Student: Our target is the putative bacterial peroxiredoxin Bcp. Its sequence is: MLKVGNKAPAFCAFNQDDTEICLRDIVGNWIVLYFYPKDMTPGCTTQACDFTANLYKFDNLKATVIGVSPDDSAKHRKFIEKYDLAITLLADEDKKMAQDYGVWQLKKFMGKEFMGVVRTTFIINPKGEIAAIWDKVSVRAKKSIKGEKIEILHVHEVEKKLEELQNEFK

The starting design, a 63-residue minibinder, is: DEKELGRKMLRPLRNGMTPEELVDWAAQYMYENGYDEATADAAVQYISGKSRDELLDFLKQFQ

Backbone model:
């Protein structure tokens, strides 16, 4: 199980344009790396759209946002086109990234057990170290504060944490 | 509520919906009916890994 302070596991995977992206080529930047189950589904679409709509904040912070799922590059390309996404999506068809990051875990559905992706977000600092982890992410959490219902977007929590981490980073 | 979810998934599948189509239908149904995201994520992943016949055999127990 990865913890804050661990070295981020190395990876190379193809993006939506069939370009190979390796961690070694982007280390030295801040990286938001998030794992999600499957393209085109409502939760995964909301998450990708939320990151896209807020991408300018991550750009201002000099951070790269990368989504990862077992879908192939062609499916990622269609997903991006359908929803006008602006983030990079990596094809983890063999689940090696999910396994190395510890997000390929036992899941249950209606009494059946199987292995699958747990929705998880990592922040990787410029030294290539894990700086933050959200496991079992709720893309849009509902809360009641002072009798008022509010929606807490995961993307906003990530942006806020990234700012805090950057202010502390030396 | 597992039995109700099972029954709700079974009907579209019997009516000719493919597993790929069922993935989208089930995710939307669960979103609209207040299921948590972890449950929806599990459903999506389970269905995506199964043939129509495998899903029919599994879901019939919830009739």
């Amino acid at each position: 199980m990865l913890k804050v302070g661990n070295k981020a596991p190395a990876f190379c995977a193809f993006n939506q344009d069939d370009t190979e992206i390796c961690l070694r080529d982007i280390v030295g930047n801040w990286i938001v790396l998030y794992f999600y189950p499957k393209d085109m589904t409502p939760g995964c679409t909301t998450q990708a759209c939320d990151f896209t709509a807020n991408l300018y904040k991550f750009d201002n912070l000099k951070a790269t946002v990368i989504g990862v799922s077992p879908d192939d590059s062609a499916k990622h390309r269609k997903f991006i086109e359908k929803y006008d996404l602006a983030i990079t999506l990596l094809a983890d068809e063999d689940k090696k990234m999910a396994q190395d990051y510890g997000v390929w875990q036992l899941k249950k559905f209606m009494g059946k057990e199987f292995m699958g992706v747990v929705r998880t977000t990592f922040i990787i600092n410029p030294k290539g170290e894990i700086a933050a982890i959200w496991d079992k992410v709720s893309v849009r959490a509902k809360k009641s504060i002072k009798g008022e219902k509010i929606e807490i977007l995961h993307v906003h929590e990530v942006e806020k944490k990234l700012e805090e981490l950057q202010n502390e980073f030396k | 509520d597992e039995k109700e979810l099972g029954r709700k998934m079974l009907r579209p599948l019997r009516n000719g919906m493919t597993p790929e189509e069922l993935v989208d239908w089930a995710a939307q149904y669960m979103y609209e009916n207040g299921y948590d995201e972890a449950t929806a994520d599990a459903a999506v992943q389970y269905i995506s890994g199964k043939s129509r016949d495998e899903l029919l055999d599994f879901l019939k127990q919830f009739q």

What is the site like?

Tutor: The target offers hydrophobic side chains at Phe109, Met110 and Phe114, a stretch from Pro37 to Pro42, and polar groups at Arg119 and Ser138. The binder has four helices and makes most of its contacts through the third. Structures and outcomes here are all predicted, not measured.

Student: With the start as our reference, how does glutamate 37 to glutamine compare?

Tutor: It is predicted to bind better, and becomes the reference. On helix 3, the glutamate hydrogen-bonds to the target's Ser138 and Val139 backbone. Glutamine instead rests against the target's Arg119 and Ser138. A neutral group may be cheaper to bury, though the contacts alone don't explain the gain.

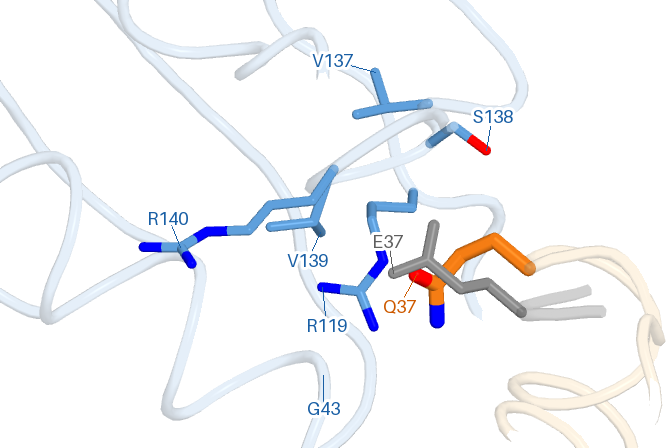
Glutamate 37 to glutamine, with the old side chain gray, the new one orange, and target residues including Arg119, Ser138 and Val139 blue. Only one of the repeated predictions is pictured each time, with dashes for its possible hydrogen bonds; the text counts only contacts that most of the models share.

Student: Is phenylalanine 58 to leucine a gain, a loss or neutral?

Tutor: Neutral, as modelled, so the reference stays. On helix 4, leucine keeps the ring's contacts with the target's Met110 and Lys112 and adds Phe109. Either hydrophobic shape seems to serve.

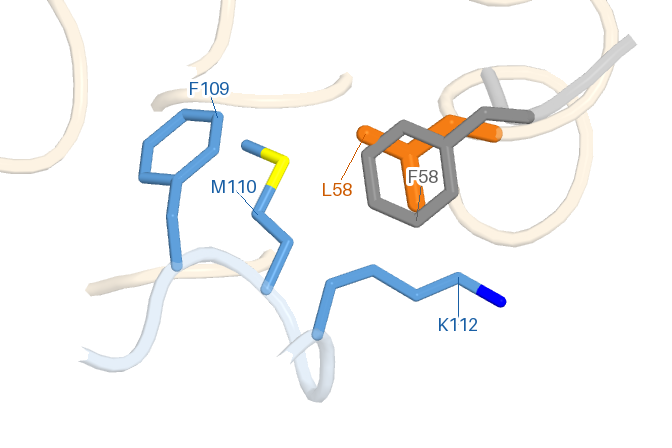
Phenylalanine 58 to leucine, beside the target's Phe109, Met110 and Lys112.

Student: What is the net effect of alanine 27 to methionine, tyrosine 31 to tryptophan and alanine 42 to arginine?

Tutor: A large predicted loss. On helix 2, methionine still meets the target's Pro42, while tryptophan finds no lasting partner. Arginine presses against the target's Lys107 and hydrogen-bonds to its Lys108 backbone, both of which alanine only grazes. Bulk and positive charge beside lysines may hurt, but no edit is isolated.

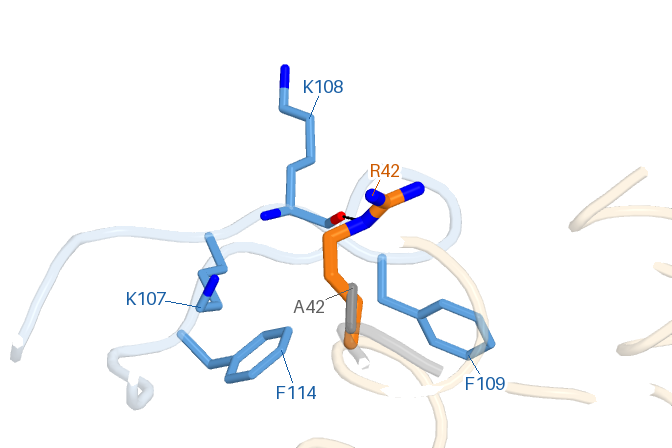
Alanine 42 to arginine, near the target's Lys107, Lys108, Phe109 and Phe114.

Student: What is your estimate for glutamine 37 to tryptophan, valine 44 to histidine and phenylalanine 58 to histidine?

Tutor: Binding weakens, by this prediction. Tryptophan leaves the target's Arg119 and reaches its Gly43, Val139 and Arg140. The binder's His44 lies against the target's Lys38 and Thr41, and its His58 hydrogen-bonds to the target's Met110 backbone. Making two hydrophobic positions more polar may outweigh the new contacts, though any of these edits could be responsible.

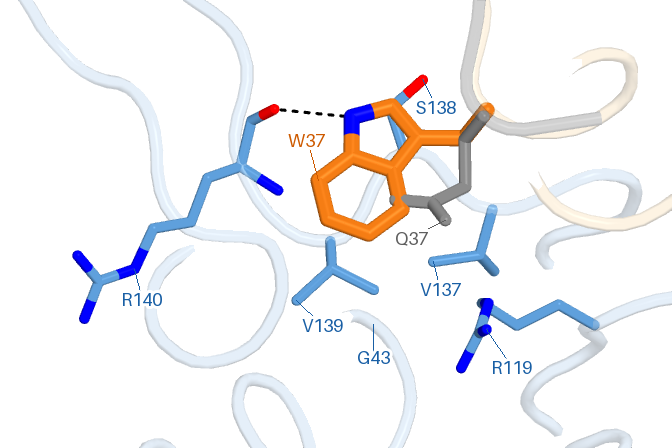
Glutamine 37 to tryptophan, near the target's Gly43, Arg119 and Val137 through Arg140.

Student: Tighter or looser after alanine 43 to proline?

Tutor: Much looser, in the model. Both residues touch the target's Phe109, but proline lacks the backbone hydrogen that a helix uses for bonding, so it probably disturbs helix 3.

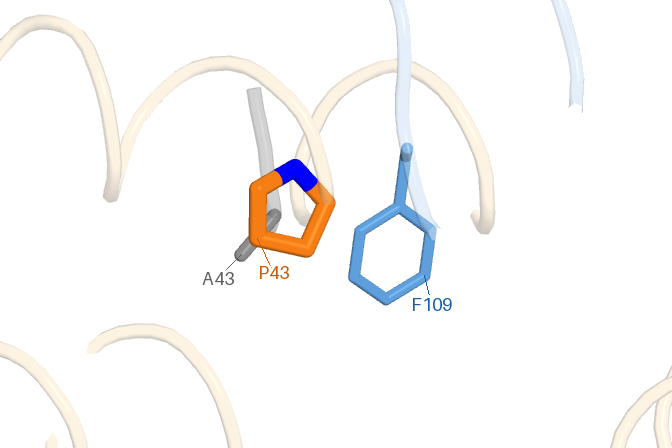
Alanine 43 to proline, beside the target's Phe109.

Student: Does alanine 43 to leucine cost us anything?

Tutor: Yes, predicted binding drops. Leucine keeps the contact with the target's Phe109, but the binder's Met9 loses its own. Since leucine suits helices, crowding is the likelier problem.

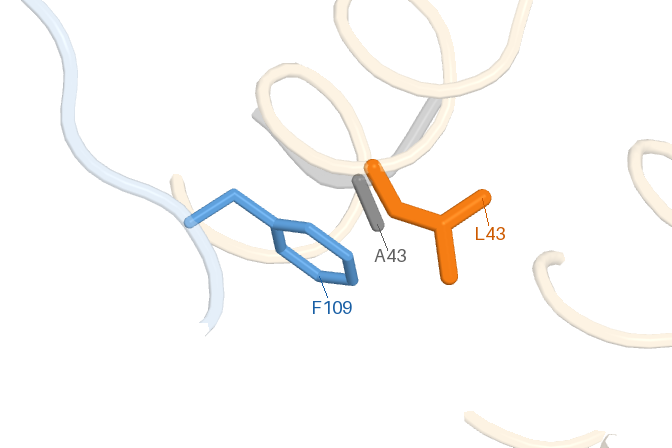
Alanine 43 to leucine, beside the target's Phe109.

Student: How does tyrosine 31 to alanine compare with the reference?

Tutor: It is expected to bind comparably, and isn't kept. Tyrosine only brushes the target's Glu151, and alanine has no persistent contact, so the ring seems to add little here.

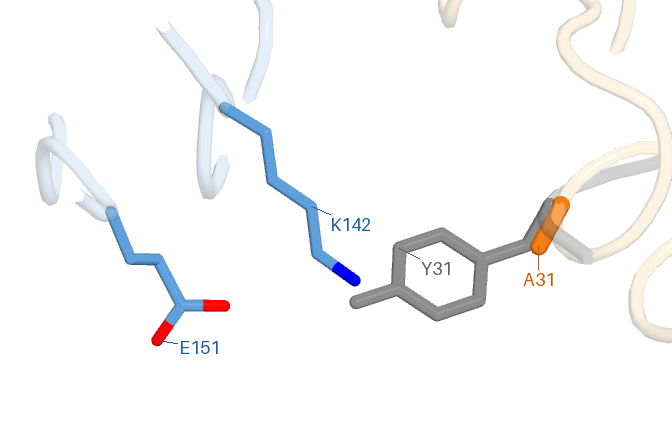
Tyrosine 31 to alanine, near the target's Lys142 and Glu151.

Student: How would you label aspartate 41 to glutamate?

Tutor: A predicted loss. Both acids form a salt bridge from helix 3 to the target's Arg119, but only aspartate also nestles against its Pro37. The charge is unchanged, so the extra carbon probably spoils the fit.

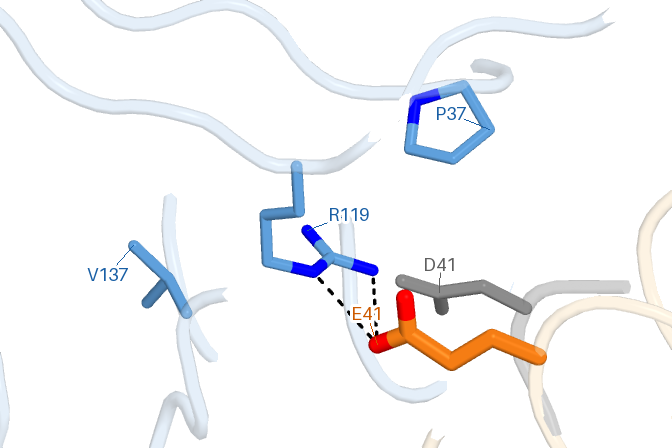
Aspartate 41 to glutamate, with the target's Pro37, Arg119 and Val137.

Student: What is the net effect of alanine 27 to valine?

Tutor: Essentially none is predicted, so alanine stays. Both touch the target's Pro42, and valine's extra methyl groups find no new partner.

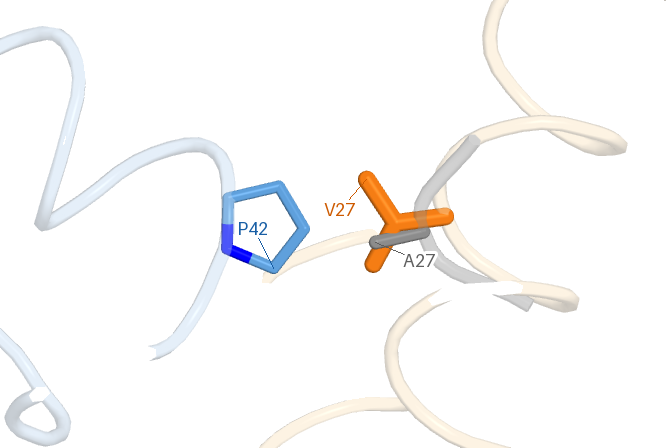
Alanine 27 to valine, beside the target's Pro42.

Student: Do aspartate 24 to alanine, alanine 43 to phenylalanine and glutamine 45 to threonine together strengthen, weaken or preserve binding?

Tutor: They weaken it greatly in the prediction, and the binder shifts position. Threonine touches the target's Lys38, giving up glutamine's contacts with its Pro37, Phe114, Gly116 and Val117 backbone. Phenylalanine reaches the target's Met110 as well as Phe109, while binder position 24 stays peripheral. Crowding at position 43 would fit the leucine result, but this candidate cannot separate the causes.

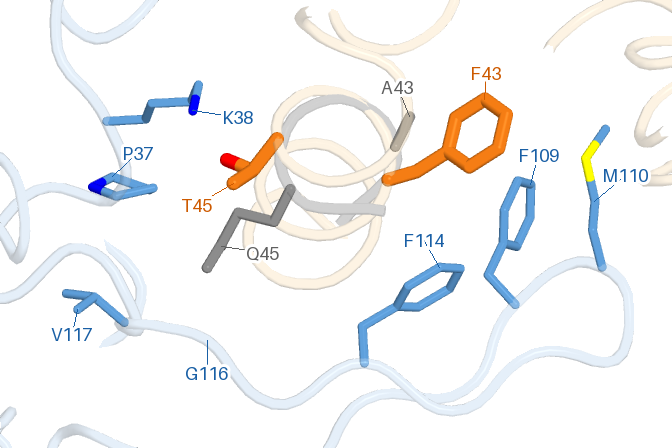
Glutamine 45 to threonine and alanine 43 to phenylalanine, with target residues including Lys38, Phe109, Met110 and Val117.

Student: Tighter or looser after isoleucine 47 to leucine?

Tutor: Tighter, as computed, and this becomes the reference. Isoleucine has no stable contact, whereas leucine reaches from helix 3 to the target's Phe109. The binder's Phe58 also meets that ring, as its Met9 lets go. Branching farther from the backbone probably lets the same hydrophobic volume fit better.

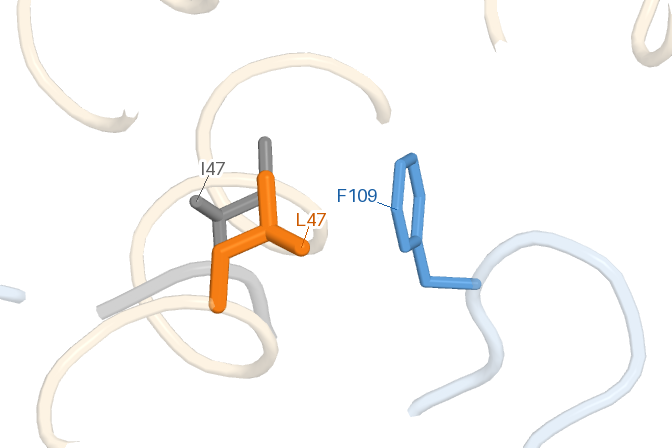
Isoleucine 47 to leucine, beside the target's Phe109.

Student: Is there any cost to alanine 42 to threonine?

Tutor: Yes, modelled binding falls. Alanine only skims the target's Phe109 and Phe114, while threonine sits against both. Putting a hydroxyl against those rings may be costly, and threonine is also less suited to a helix.

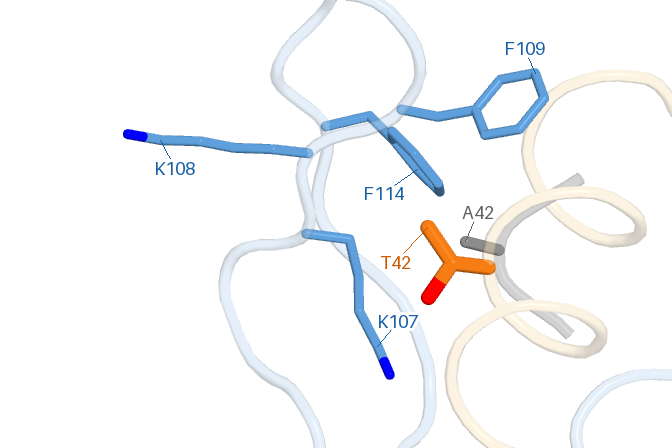
Alanine 42 to threonine, near the target's Lys107, Lys108, Phe109 and Phe114.

Student: Following glutamine 45 to alanine, how does the binder compare?

Tutor: Predicted binding is comparable, and the reference stays. Glutamine touches the target's Pro37, Phe114, Gly116 and Val117, hydrogen-bonding to the last one's backbone. Alanine keeps only Phe114. A new hydrogen bond from the binder's Tyr31 to the target's Glu151 may compensate, or glutamine may contribute less than its contacts suggest.

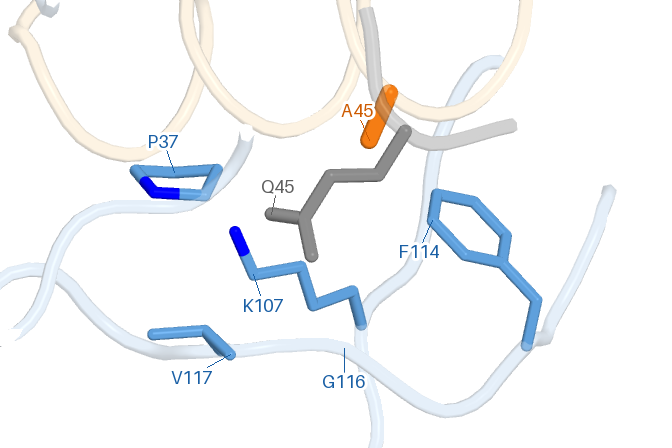
Glutamine 45 to alanine, with the target's Pro37, Lys107, Phe114, Gly116 and Val117.

Student: Gain, loss or neutral for proline 12 to asparagine, glutamine 28 to asparagine and alanine 43 to glycine?

Tutor: A predicted gain, and all three enter the reference. Binder position 12 makes no lasting target contact either way, position 28 eases away from the target's Pro42, and position 43 from its Phe109. These contacts don't explain the gain. Removing proline may steady helix 1, or glycine may make room for its neighbours, but neither is tested alone.

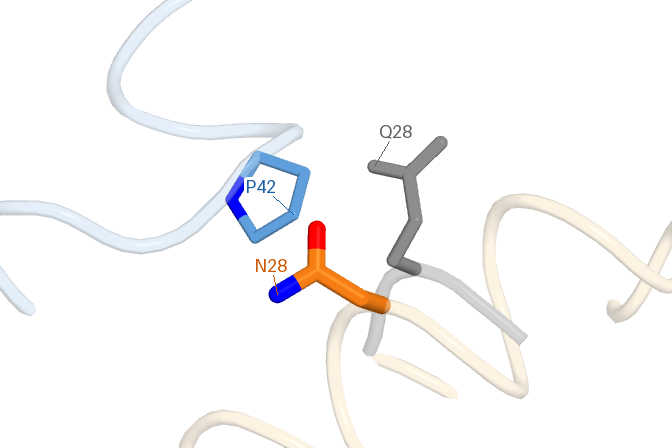
Glutamine 28 to asparagine, beside the target's Pro42.

Student: What is the net effect of tyrosine 46 to glutamate?

Tutor: A net loss in predicted binding. Glutamate keeps tyrosine's target partners, Phe109, Lys112 and Phe114, and adds a salt bridge to that lysine. This apparently cannot replace a broad aromatic surface. The binder's Lys50 also ends up near the target's Lys112, where the like charges may repel.

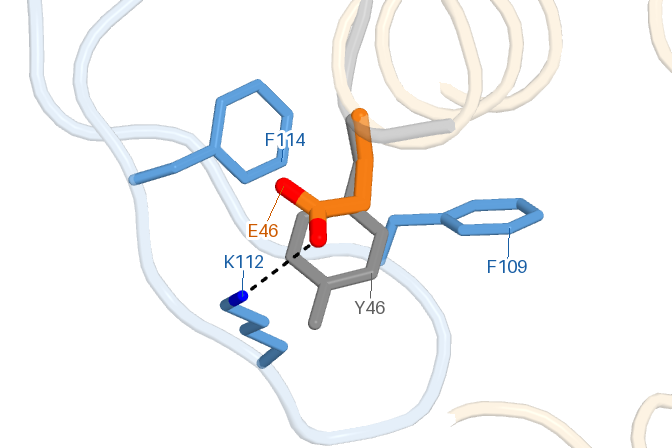
Tyrosine 46 to glutamate, among the target's Phe109, Lys112 and Phe114.

Student: What is your estimate for glutamate 2 to arginine, alanine 27 to lysine and tyrosine 31 to glutamine?

Tutor: Binding is predicted to weaken sharply. Arginine still touches the target's Met110 and lysine its Pro42, but glutamine loses the Pro42 contact that tyrosine makes in this reference. Helix 3 also loses contacts, including the hydrogen bond to the target's Val117. Added positive charge may suit this lysine-rich site poorly, though the edits cannot be judged separately.

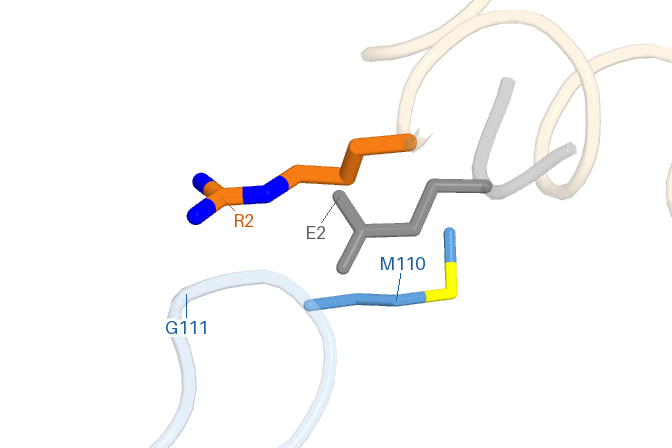
Glutamate 2 to arginine, near the target's Met110 and Gly111.

Student: Which candidate is best overall?

Tutor: The one combining glutamate 37 to glutamine, isoleucine 47 to leucine, proline 12 to asparagine, glutamine 28 to asparagine and alanine 43 to glycine. It is predicted to bind far better than the start, with a confidently modelled interface.

Its sequence is: DEKELGRKMLRNLRNGMTPEELVDWAANYMYENGYDQATADAGVQYLSGKSRDELLDFLKQFQ

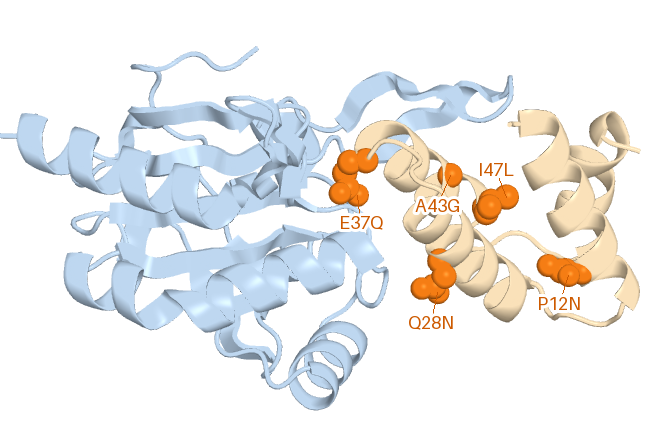
The final complex, with the target pale blue, the binder pale orange and side chains that differ from the start as orange spheres.

Student: So what does this target want from a binder?

Tutor: The predictions favor hydrophobic cover for the target's Phe109, Met110 and Phe114. On the binder, that means tyrosine at 46, leucine at 47 and phenylalanine or leucine at 58, with Leu5, Met9 and Phe62 gathered around the target's Met110. Beside the target's Arg119, they favor a short acid at binder position 41 and neutral glutamine at 37. The binder's Val44 covers the target's Lys38 and Thr41, while its Gln45, though well connected, can give way to alanine.

They also favor keeping binder positions 42 and 43 small, with alanine at the first and alanine or glycine at the second. They argue against bulk at either, proline at 43, a longer acid at 41 and an acid in place of the ring at 46. Less certainly, since the evidence comes from combined edits, they argue against adding positive charge facing this site.